# Nanobody design against glucosamine 6-phosphate N-acetyltransferase

The target is glucosamine 6-phosphate N-acetyltransferase from Poales.

Target sequence: MTQTQACFADLATLGDNHYVGVIEDPVSGRILASGSVLIERKFIRGGCKVGHIEDVVVDKAARRIHLGQRIVDHLVHYAKTIGCYKVILDCKPDLRGFYKKCGFVESNVQMALYF

Starting nanobody, numbered sequentially along the chain: QVQLVESGGGLVQAGGSLRLSCAASGSDFIIIFRGWYRQAPGKQRELVAVITRRGVTRYADSVEGRSTISSDNAKNTVYLQLSSLKPEDTAVYYCNAMAKPPGSGFEFDSYWGQGTQVTVSS

A model of the two together, with the target as the first chain:
Amino acid sequence: MTQTQACFADLATLGDNHYVGVIEDPVSGRILASGSVLIERKFIRGGCKVGHIEDVVVDKAARRIHLGQRIVDHLVHYAKTIGCYKVILDCKPDLRGFYKKCGFVESNVQMALYF
Amino acid sequence: QVQLVESGGGLVQAGGSLRLSCAASGSDFIIIFRGWYRQAPGKQRELVAVITRRGVTRYADSVEGRSTISSDNAKNTVYLQLSSLKPEDTAVYYCNAMAKPPGSGFEFDSYWGQGTQVTVSS
Repeated sequence: MTQTQACFADLATLGDNHYVGVIEDPVSGRILASGSVLIERKFIRGGCKVGHIEDVVVDKAARRIHLGQRIVDHLVHYAKTIGCYKVILDCKPDLRGFYKKCGFVESNVQMALYF
Repeated sequence: QVQLVESGGGLVQAGGSLRLSCAASGSDFIIIFRGWYRQAPGKQRELVAVITRRGVTRYADSVEGRSTISSDNAKNTVYLQLSSLKPEDTAVYYCNAMAKPPGSGFEFDSYWGQGTQVTVSS
């Protein structure tokens, strides 16, 4: 099986504010990569939108065809298409290099309070 | 490792219904997707239904409107309810879980059950 040809995406959507994108094998429907965009609507600025990328995952067996970059690029394109003025995400430090290759820059730090 | 055990297959008359179950066991994995695939004799394995950990579902066109995928997190089990069964639904049905091991970056492994036969007679 040629992984390059098997990677054309089929998309899944849940509601107006949550998008799940996948890359799947077109013959079998196996999911090879996935990621989500959550849409935040900012009422203060005339309804501006921010996309929040979450849950980016790639099939370990399919890593050599750059599925990580492809799914992220797809999610960014989706966010642009629906009018987000930016997309943001949080990642582990060892993924900084990966997301920088996808065009992201470090901007802020995440603060968490656990209960 | 995630281990998957299917149940609920069997012989059924056309127009009937079946409920497939798949219990997952294992530790320290985050399951991203659970799903059902099927393979009829001489055909490639194909998607039937998938559900994400957030509850987003997707169905193959061939079973849209006749199937429901659901999960019970307390039992770590995914279900596929099939109704209005047709002879064309005859296949081995495989449970699938796509799970991320602890400490991995963003890579997941795909896990499969052994399969359960569904046979729909006319």

None of these binders has been made or assayed, and all structures and binding effects are computed predictions.

## Round 1

The starting nanobody, the first template, receives phenylalanine in place of Arg54, isoleucine in place of Val56 and arginine in place of Asp109. In CDR2, Arg54 forms salt bridges with target Glu54 and Asp55 and lies against His18, while Val56 rests on target Val20. Asp109, in CDR3, grazes target Lys60.

The combination is computed to be highly unfavorable and is dropped. No reliable complex emerges. Losing the salt bridges and bringing a positive charge near target Lys60 could both hurt, but the effects cannot be separated.

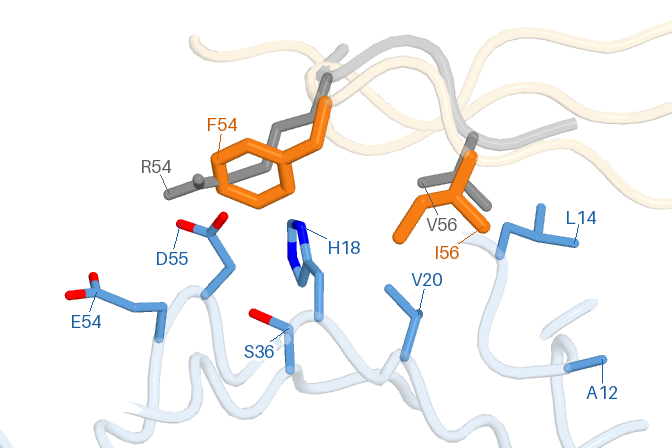
Phe54 and Ile56 near target His18, Val20, Glu54 and Asp55, with old side chains gray, new ones orange and target residues blue. These views use one predicted model apiece and draw its polar contacts as dashes; the text goes by what most predictions agree on, which may be fewer bonds.

## Round 2

Leucine goes in place of Phe33, a CDR1 residue lying against target Ile31 and Ser34.

Predicted affinity is about the same, and the template stands. Leucine only brushes target Ser34, while the backbone hydrogen-bond partner of framework Tyr37 switches from target Gly29 to Ile31. The aromatic ring appears dispensable.

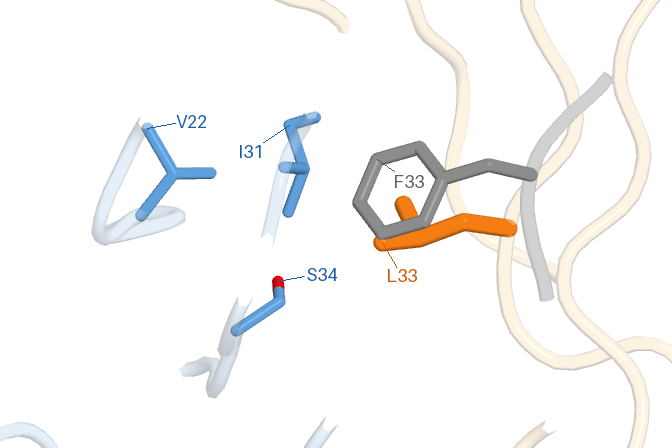
Leucine in place of Phe33, with target Val22, Ile31 and Ser34.

## Round 3

CDR2 takes asparagine in place of Thr52, which has no lasting contact with the target.

This design is predicted to bind more tightly and becomes the template. Asn52 touches target Val20 only lightly, but binder Phe33, Val56 and Arg58 all gain contact with target Leu11. The benefit may come from how the surrounding residues settle.

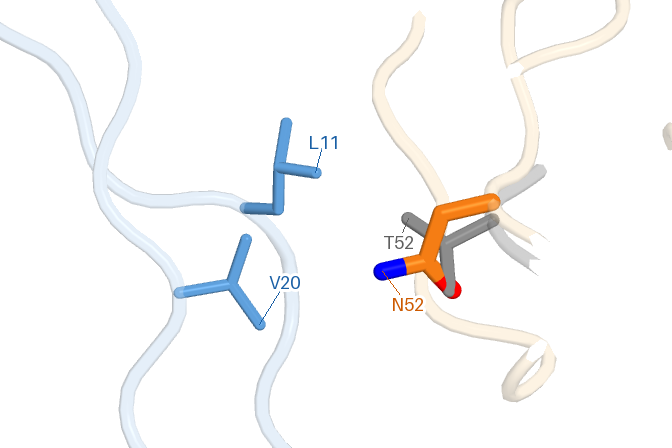
Asparagine in place of Thr52, with target Leu11 and Val20.

## Round 4

The replacement is valine in place of Ile32, which sits in CDR1 against target Val57.

Computed binding hardly moves, so Ile32 stays. Valine keeps the same contact, suggesting that either branched hydrophobic side chain can cover this spot.

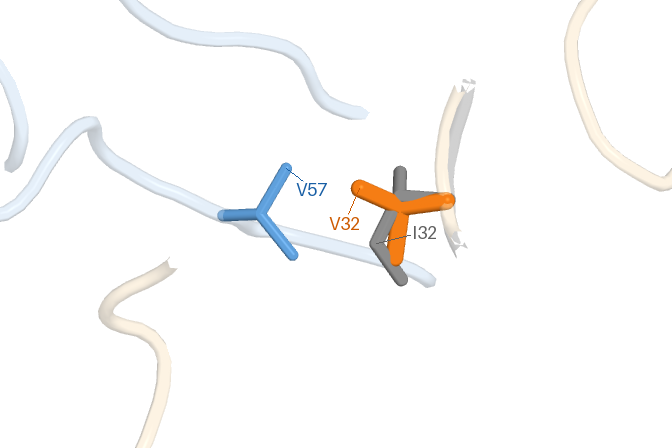
Valine in place of Ile32, beside target Val57.

## Round 5

This round puts methionine in place of Phe33, serine in place of Arg58 and tryptophan in place of Ser110. Phe33 contacts target Leu11, Ile31 and Ser34. Arg58, in CDR2, lies against target Leu11 and forms a salt bridge with Glu24. Ser110, in CDR3, skims target Arg30 and Asp59.

Predicted affinity is far lower, and the template is retained. The model cannot place this binder with confidence. The missing arginine and the bulky tryptophan are plausible causes, though neither is examined alone.

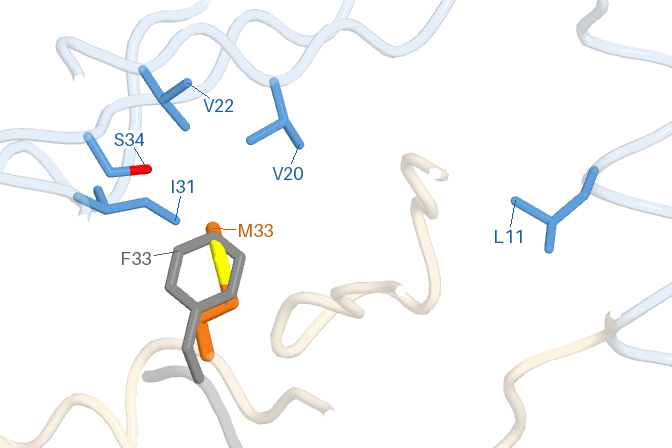
Methionine in place of Phe33, with target Leu11, Val20, Val22, Ile31 and Ser34.

## Round 6

CDR3 receives aspartate in place of Pro101, which makes no persistent target contact.

The replacement is computed to be neutral and is not adopted. Aspartate also stays clear of the target, so its charge apparently finds no partner in this pose.

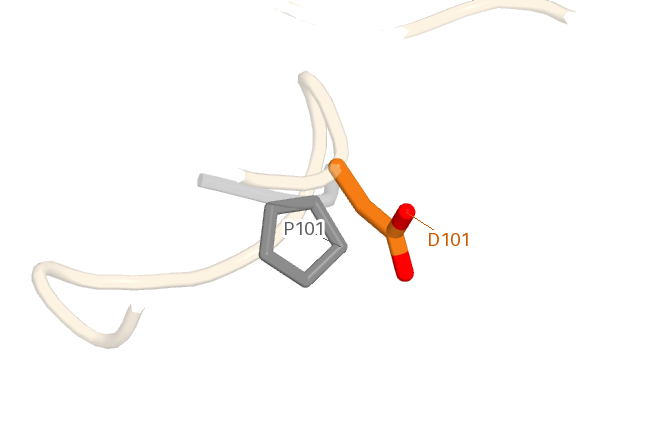
Aspartate in place of Pro101, with no target residue near enough to draw.

## Round 7

Leucine in place of Phe33 and aspartate in place of Pro101 now come together with proline in place of Gly105. Phe33 rests on target Leu11, Ile31 and Ser34, while the two CDR3 residues have no regular target contact.

Computed binding goes up, and all three replacements enter the template. The binder shifts on the target. Pro105 meets target Leu95, Asp101 grazes Lys60, and Leu33 lightly touches Val20, Val22, Ile31 and Ser34. Framework Tyr37 and Leu47 engage target Ile31, with Leu47 leaving Ser28 and Gly29.

Proline may stiffen the loop while adding hydrophobic contact. The other two replacements were neutral singly, which makes it a tempting explanation, but it is never tried alone and the gain belongs to the set.

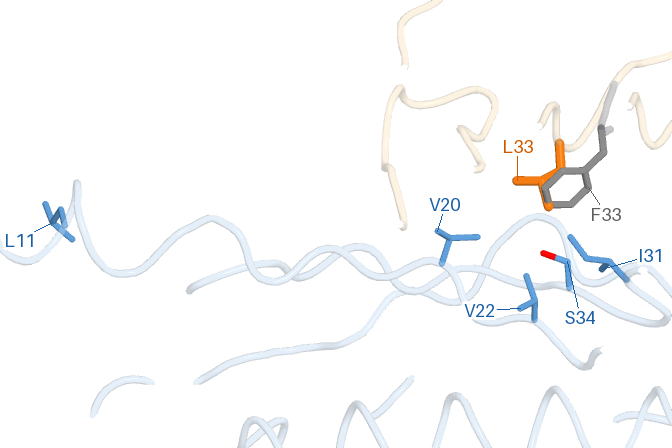
Leucine in place of Phe33, with target Leu11, Val20, Val22, Ile31 and Ser34.

## Round 8

The replacements are phenylalanine in place of Leu33, tyrosine in place of Gly103 and asparagine in place of Asp109. Leu33 sits loosely by target Val20, Val22, Ile31 and Ser34. In CDR3, Gly103 brushes target Lys92, and Asp109 now has a salt bridge to target Lys60.

The variant is predicted to bind much more weakly and is set aside. Phe33 makes firmer contact than leucine, but Tyr103 finds no partner and Asn109 loses the salt bridge. Binder Tyr37 and Leu47 also give up their links to target Ile31. The changes may together disturb the shifted pose.

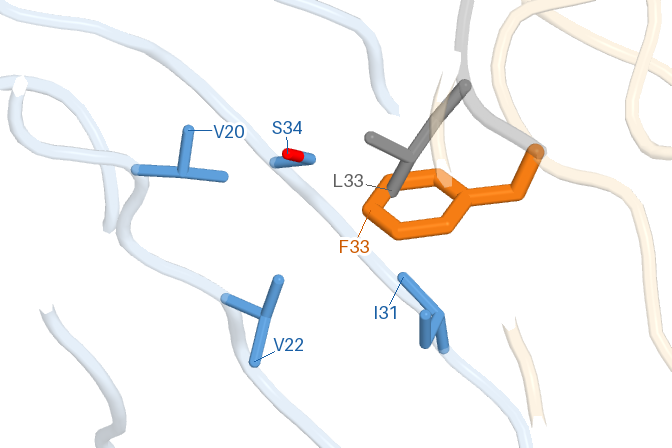
Phenylalanine in place of Leu33, with target Val20, Val22, Ile31 and Ser34.

## Round 9

Arginine goes in place of Lys100, a CDR3 residue in slight contact with target Val57.

Predicted affinity is essentially unchanged, and lysine stays. Arginine makes the same marginal contact. Neither forms a salt bridge, which may explain why the choice matters little.

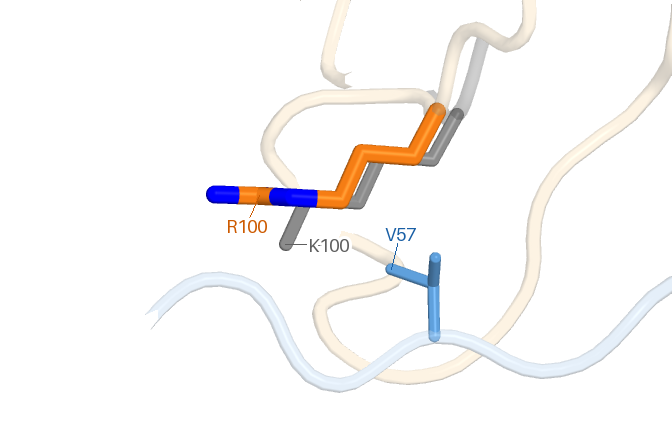
Arginine in place of Lys100, near target Val57.

## Round 10

The binder takes leucine in place of Ile32, lysine in place of Thr57 and leucine in place of Phe106. Ile32 contacts target Asp55 and Val57, and CDR2 Thr57 skims target Val20. Phe106, in CDR3, lies against target Val58 and Leu95 and pairs its backbone with that of Val58.

Computed binding goes down, leaving the template as it is. Leu106 preserves the backbone bond and reaches target Val56, Leu95 and Phe98, while Lys57 remains peripheral. Leu32 loses target Asp55, and binder Tyr37 loses its hydrogen bonds to the target backbone. The altered hydrophobic shapes may fit less well, but no single replacement can be blamed.

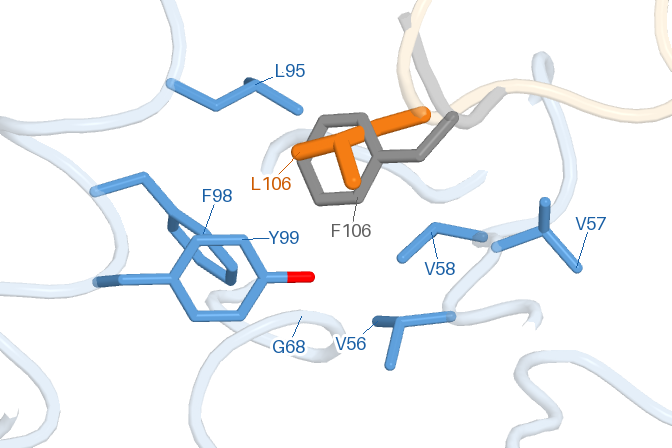
Leucine in place of Phe106, with target residues including Val56, Val58, Leu95 and Phe98.

## Round 11

This variant has asparagine in place of Arg53, tryptophan in place of Pro102 and aspartate in place of Glu107. Arg53, in CDR2, forms a salt bridge with target Asp55. In CDR3, Pro102 grazes target Lys92 and Glu107 lies along target Lys60.

The set is computed to be strongly unfavorable and is discarded. It gives no dependable binding geometry to inspect. Removing the charge opposite target Asp55 may contribute, as may reshaping CDR3.

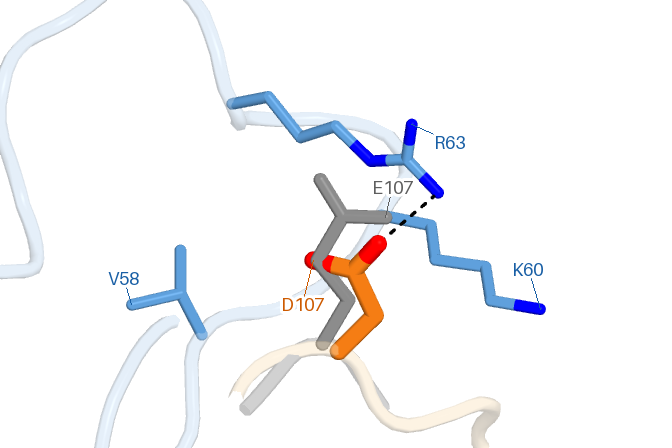
Aspartate in place of Glu107, with target Val58, Lys60 and Arg63.

## Round 12

The sole replacement is histidine in place of Arg53, the salt-bridge partner of target Asp55.

Predicted affinity is much lower, so arginine remains. Histidine hydrogen-bonds to target Asp55, and binder Arg54 picks up a salt bridge to it, yet these do not compensate. A short, mostly neutral ring seems a poor substitute for a long cation.

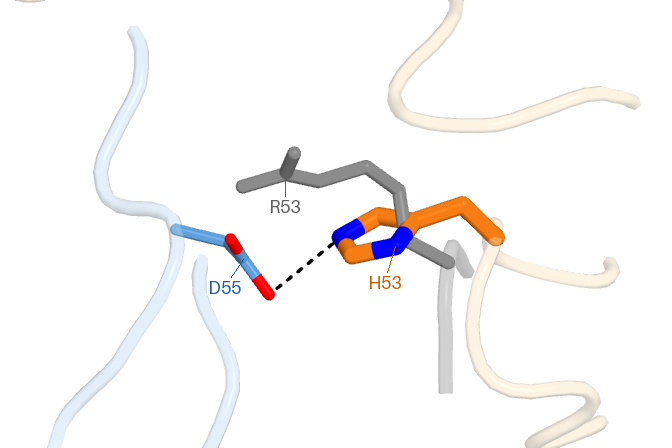
Histidine in place of Arg53, beside target Asp55.

## Round 13

Tyrosine goes in place of Asn52, which lightly touches target Val20 and Ser36.

Computed binding drops sharply, and Asn52 is kept. The ring settles against target Val20, but binder Val56 loses target Tyr19, and binder Tyr37 and Leu47 lose their links to target Ile31. Although other contacts appear, the large side chain probably pushes the binder out of its preferred seat.

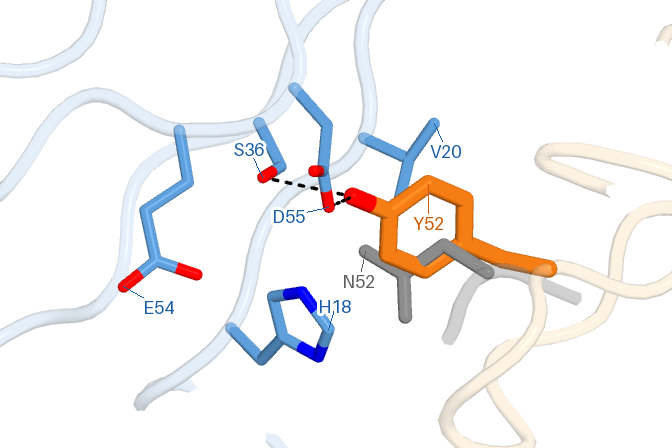
Tyrosine in place of Asn52, with target His18, Val20, Ser36, Glu54 and Asp55.

## Round 14

CDR2 receives lysine in place of Arg54, which lies against target Leu38 and forms a salt bridge with target Glu54.

The lysine variant is predicted to bind more weakly and is not carried forward. It keeps the Leu38 contact but loses the salt bridge. Positive charge alone seems insufficient, perhaps because the pairing needs arginine's reach and broad guanidinium group.

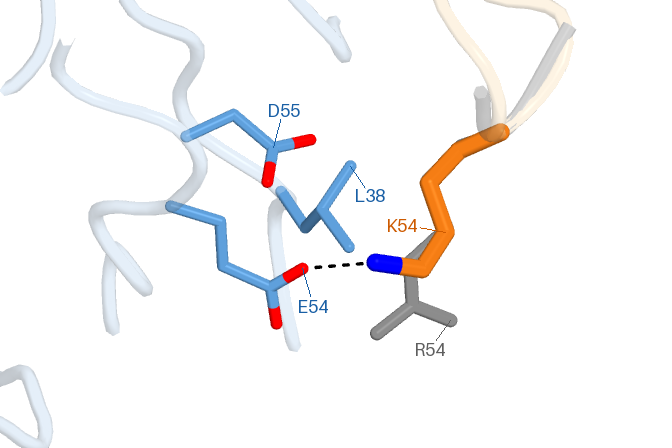
Lysine in place of Arg54, with target Leu38, Glu54 and Asp55.

## Round 15

The replacement is arginine in place of Val56, which nestles against target His18, Tyr19 and Val20.

A large fall in predicted affinity leaves valine in the template. Arginine contacts and hydrogen-bonds to target His18 but abandons Tyr19 and Val20. This patch appears to suit a compact nonpolar side chain better than a long charged one.

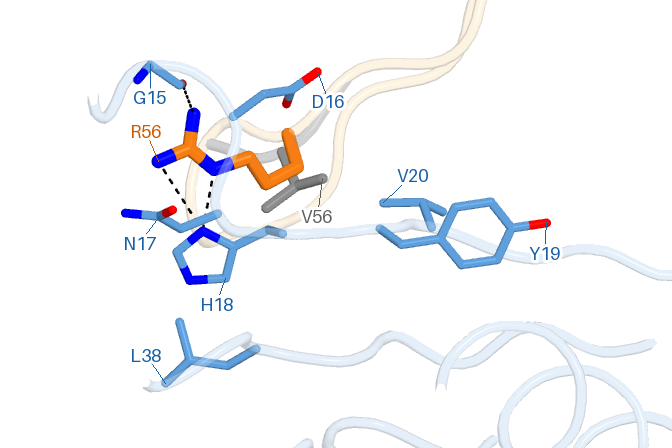
Arginine in place of Val56, with target residues including His18, Tyr19 and Val20.

## Round 16

This round puts lysine in place of Arg53, opposite its salt-bridge partner, target Asp55.

The change is computed to be unfavorable, though less so than histidine, and Arg53 stays. Lysine retains the salt bridge, so the contacts alone do not explain the loss. The order of the three residues suggests that charge matters and that arginine's hydrogen-bonding geometry adds something further.

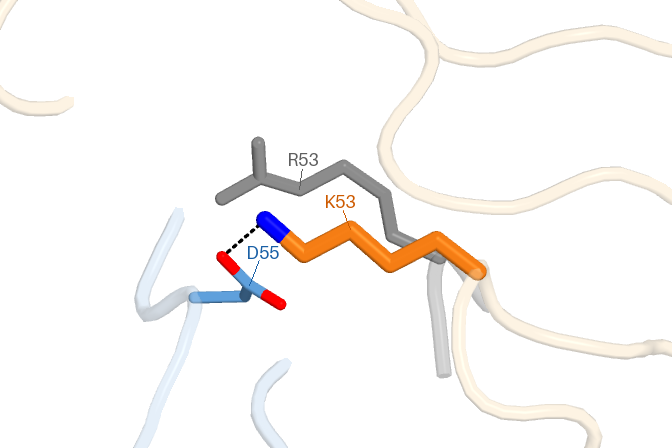
Lysine in place of Arg53, beside target Asp55.

## Round 17

Alanine goes in place of Asp109, which contacts target Lys60 and forms a salt bridge with it.

Computed binding holds roughly level, and the template keeps aspartate. Alanine loses the contact entirely, so this ion pair seems to contribute little, perhaps because water competes for it. Its loss is therefore unlikely to account for round 8 by itself.

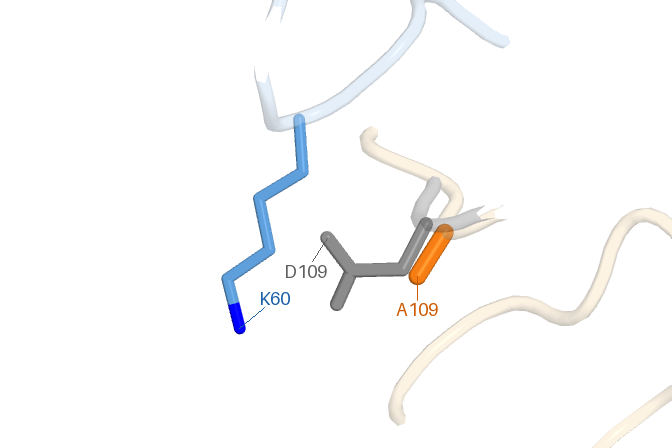
Alanine in place of Asp109, near target Lys60.

## Round 18

CDR3 takes leucine in place of Met98, which rests on target Ile31.

Predicted affinity is higher, and the replacement joins the template. Leucine has the same partner, so no new contact explains the gain. Its branched, less flexible side chain may fit target Ile31 more snugly.

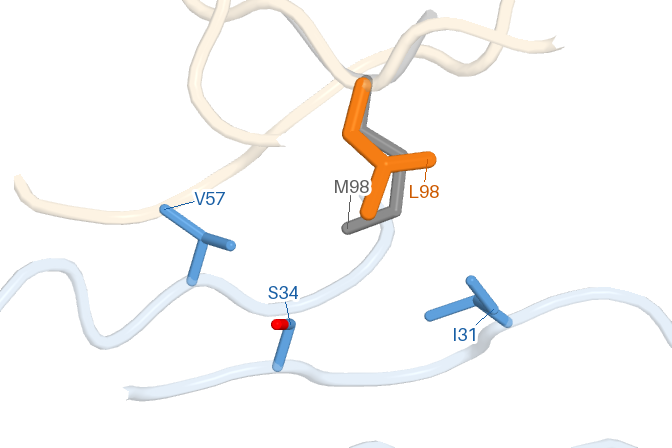
Leucine in place of Met98, with target Ile31, Ser34 and Val57.

## The resulting design

The best design carries Leu33, Asn52, Leu98, Asp101 and Pro105, from rounds 3, 7 and 18. It is predicted to bind far more tightly than the starting nanobody, with a confidently modelled interface.

Final sequence: QVQLVESGGGLVQAGGSLRLSCAASGSDFIIILRGWYRQAPGKQRELVAVINRRGVTRYADSVEGRSTISSDNAKNTVYLQLSSLKPEDTAVYYCNALAKDPGSPFEFDSYWGQGTQVTVSS

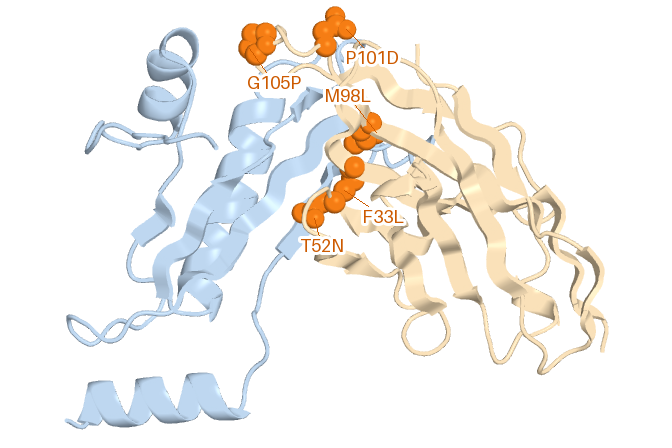
The final complex, with the target pale blue, the binder pale orange and side chains that differ from the start as orange spheres.

## What the target wants

The predictions favor a CDR3 that pairs with the target backbone and covers the hydrophobic surface beside it. Binder Phe106 bonds to the backbone of target Val58 and contacts Leu95 and Phe98, with Pro105 also against Leu95. Binder Phe108 bonds to the backbone of target Val58 and Lys60 and reaches Ile31, Leu32 and Val57. These roles are read from the structures, as none of the three positions is varied alone.

Nearby, the models prefer leucine to methionine at binder position 98, against target Ile31, and accept isoleucine or valine at position 32. Framework Tyr37 hydrogen-bonds to the backbone of target Gly29 and Ile31, and Leu47 helps cover Ile31.

In CDR2, the predictions favor arginine at both 53 and 54, facing target Asp55 and Glu54 respectively. Position 52 does best with asparagine, which hydrogen-bonds to target Ser36 in the final model. Position 56 suits a compact hydrophobe against target His18, Tyr19 and Val20, and binder Arg58 adds hydrogen bonds to the latter two.

Binder positions 100, 101 and 109 tolerate the single replacements tried. The predictions argue against lysine at 53 or 54, histidine at 53, a bulky ring at 52 and a long charged side chain at 56.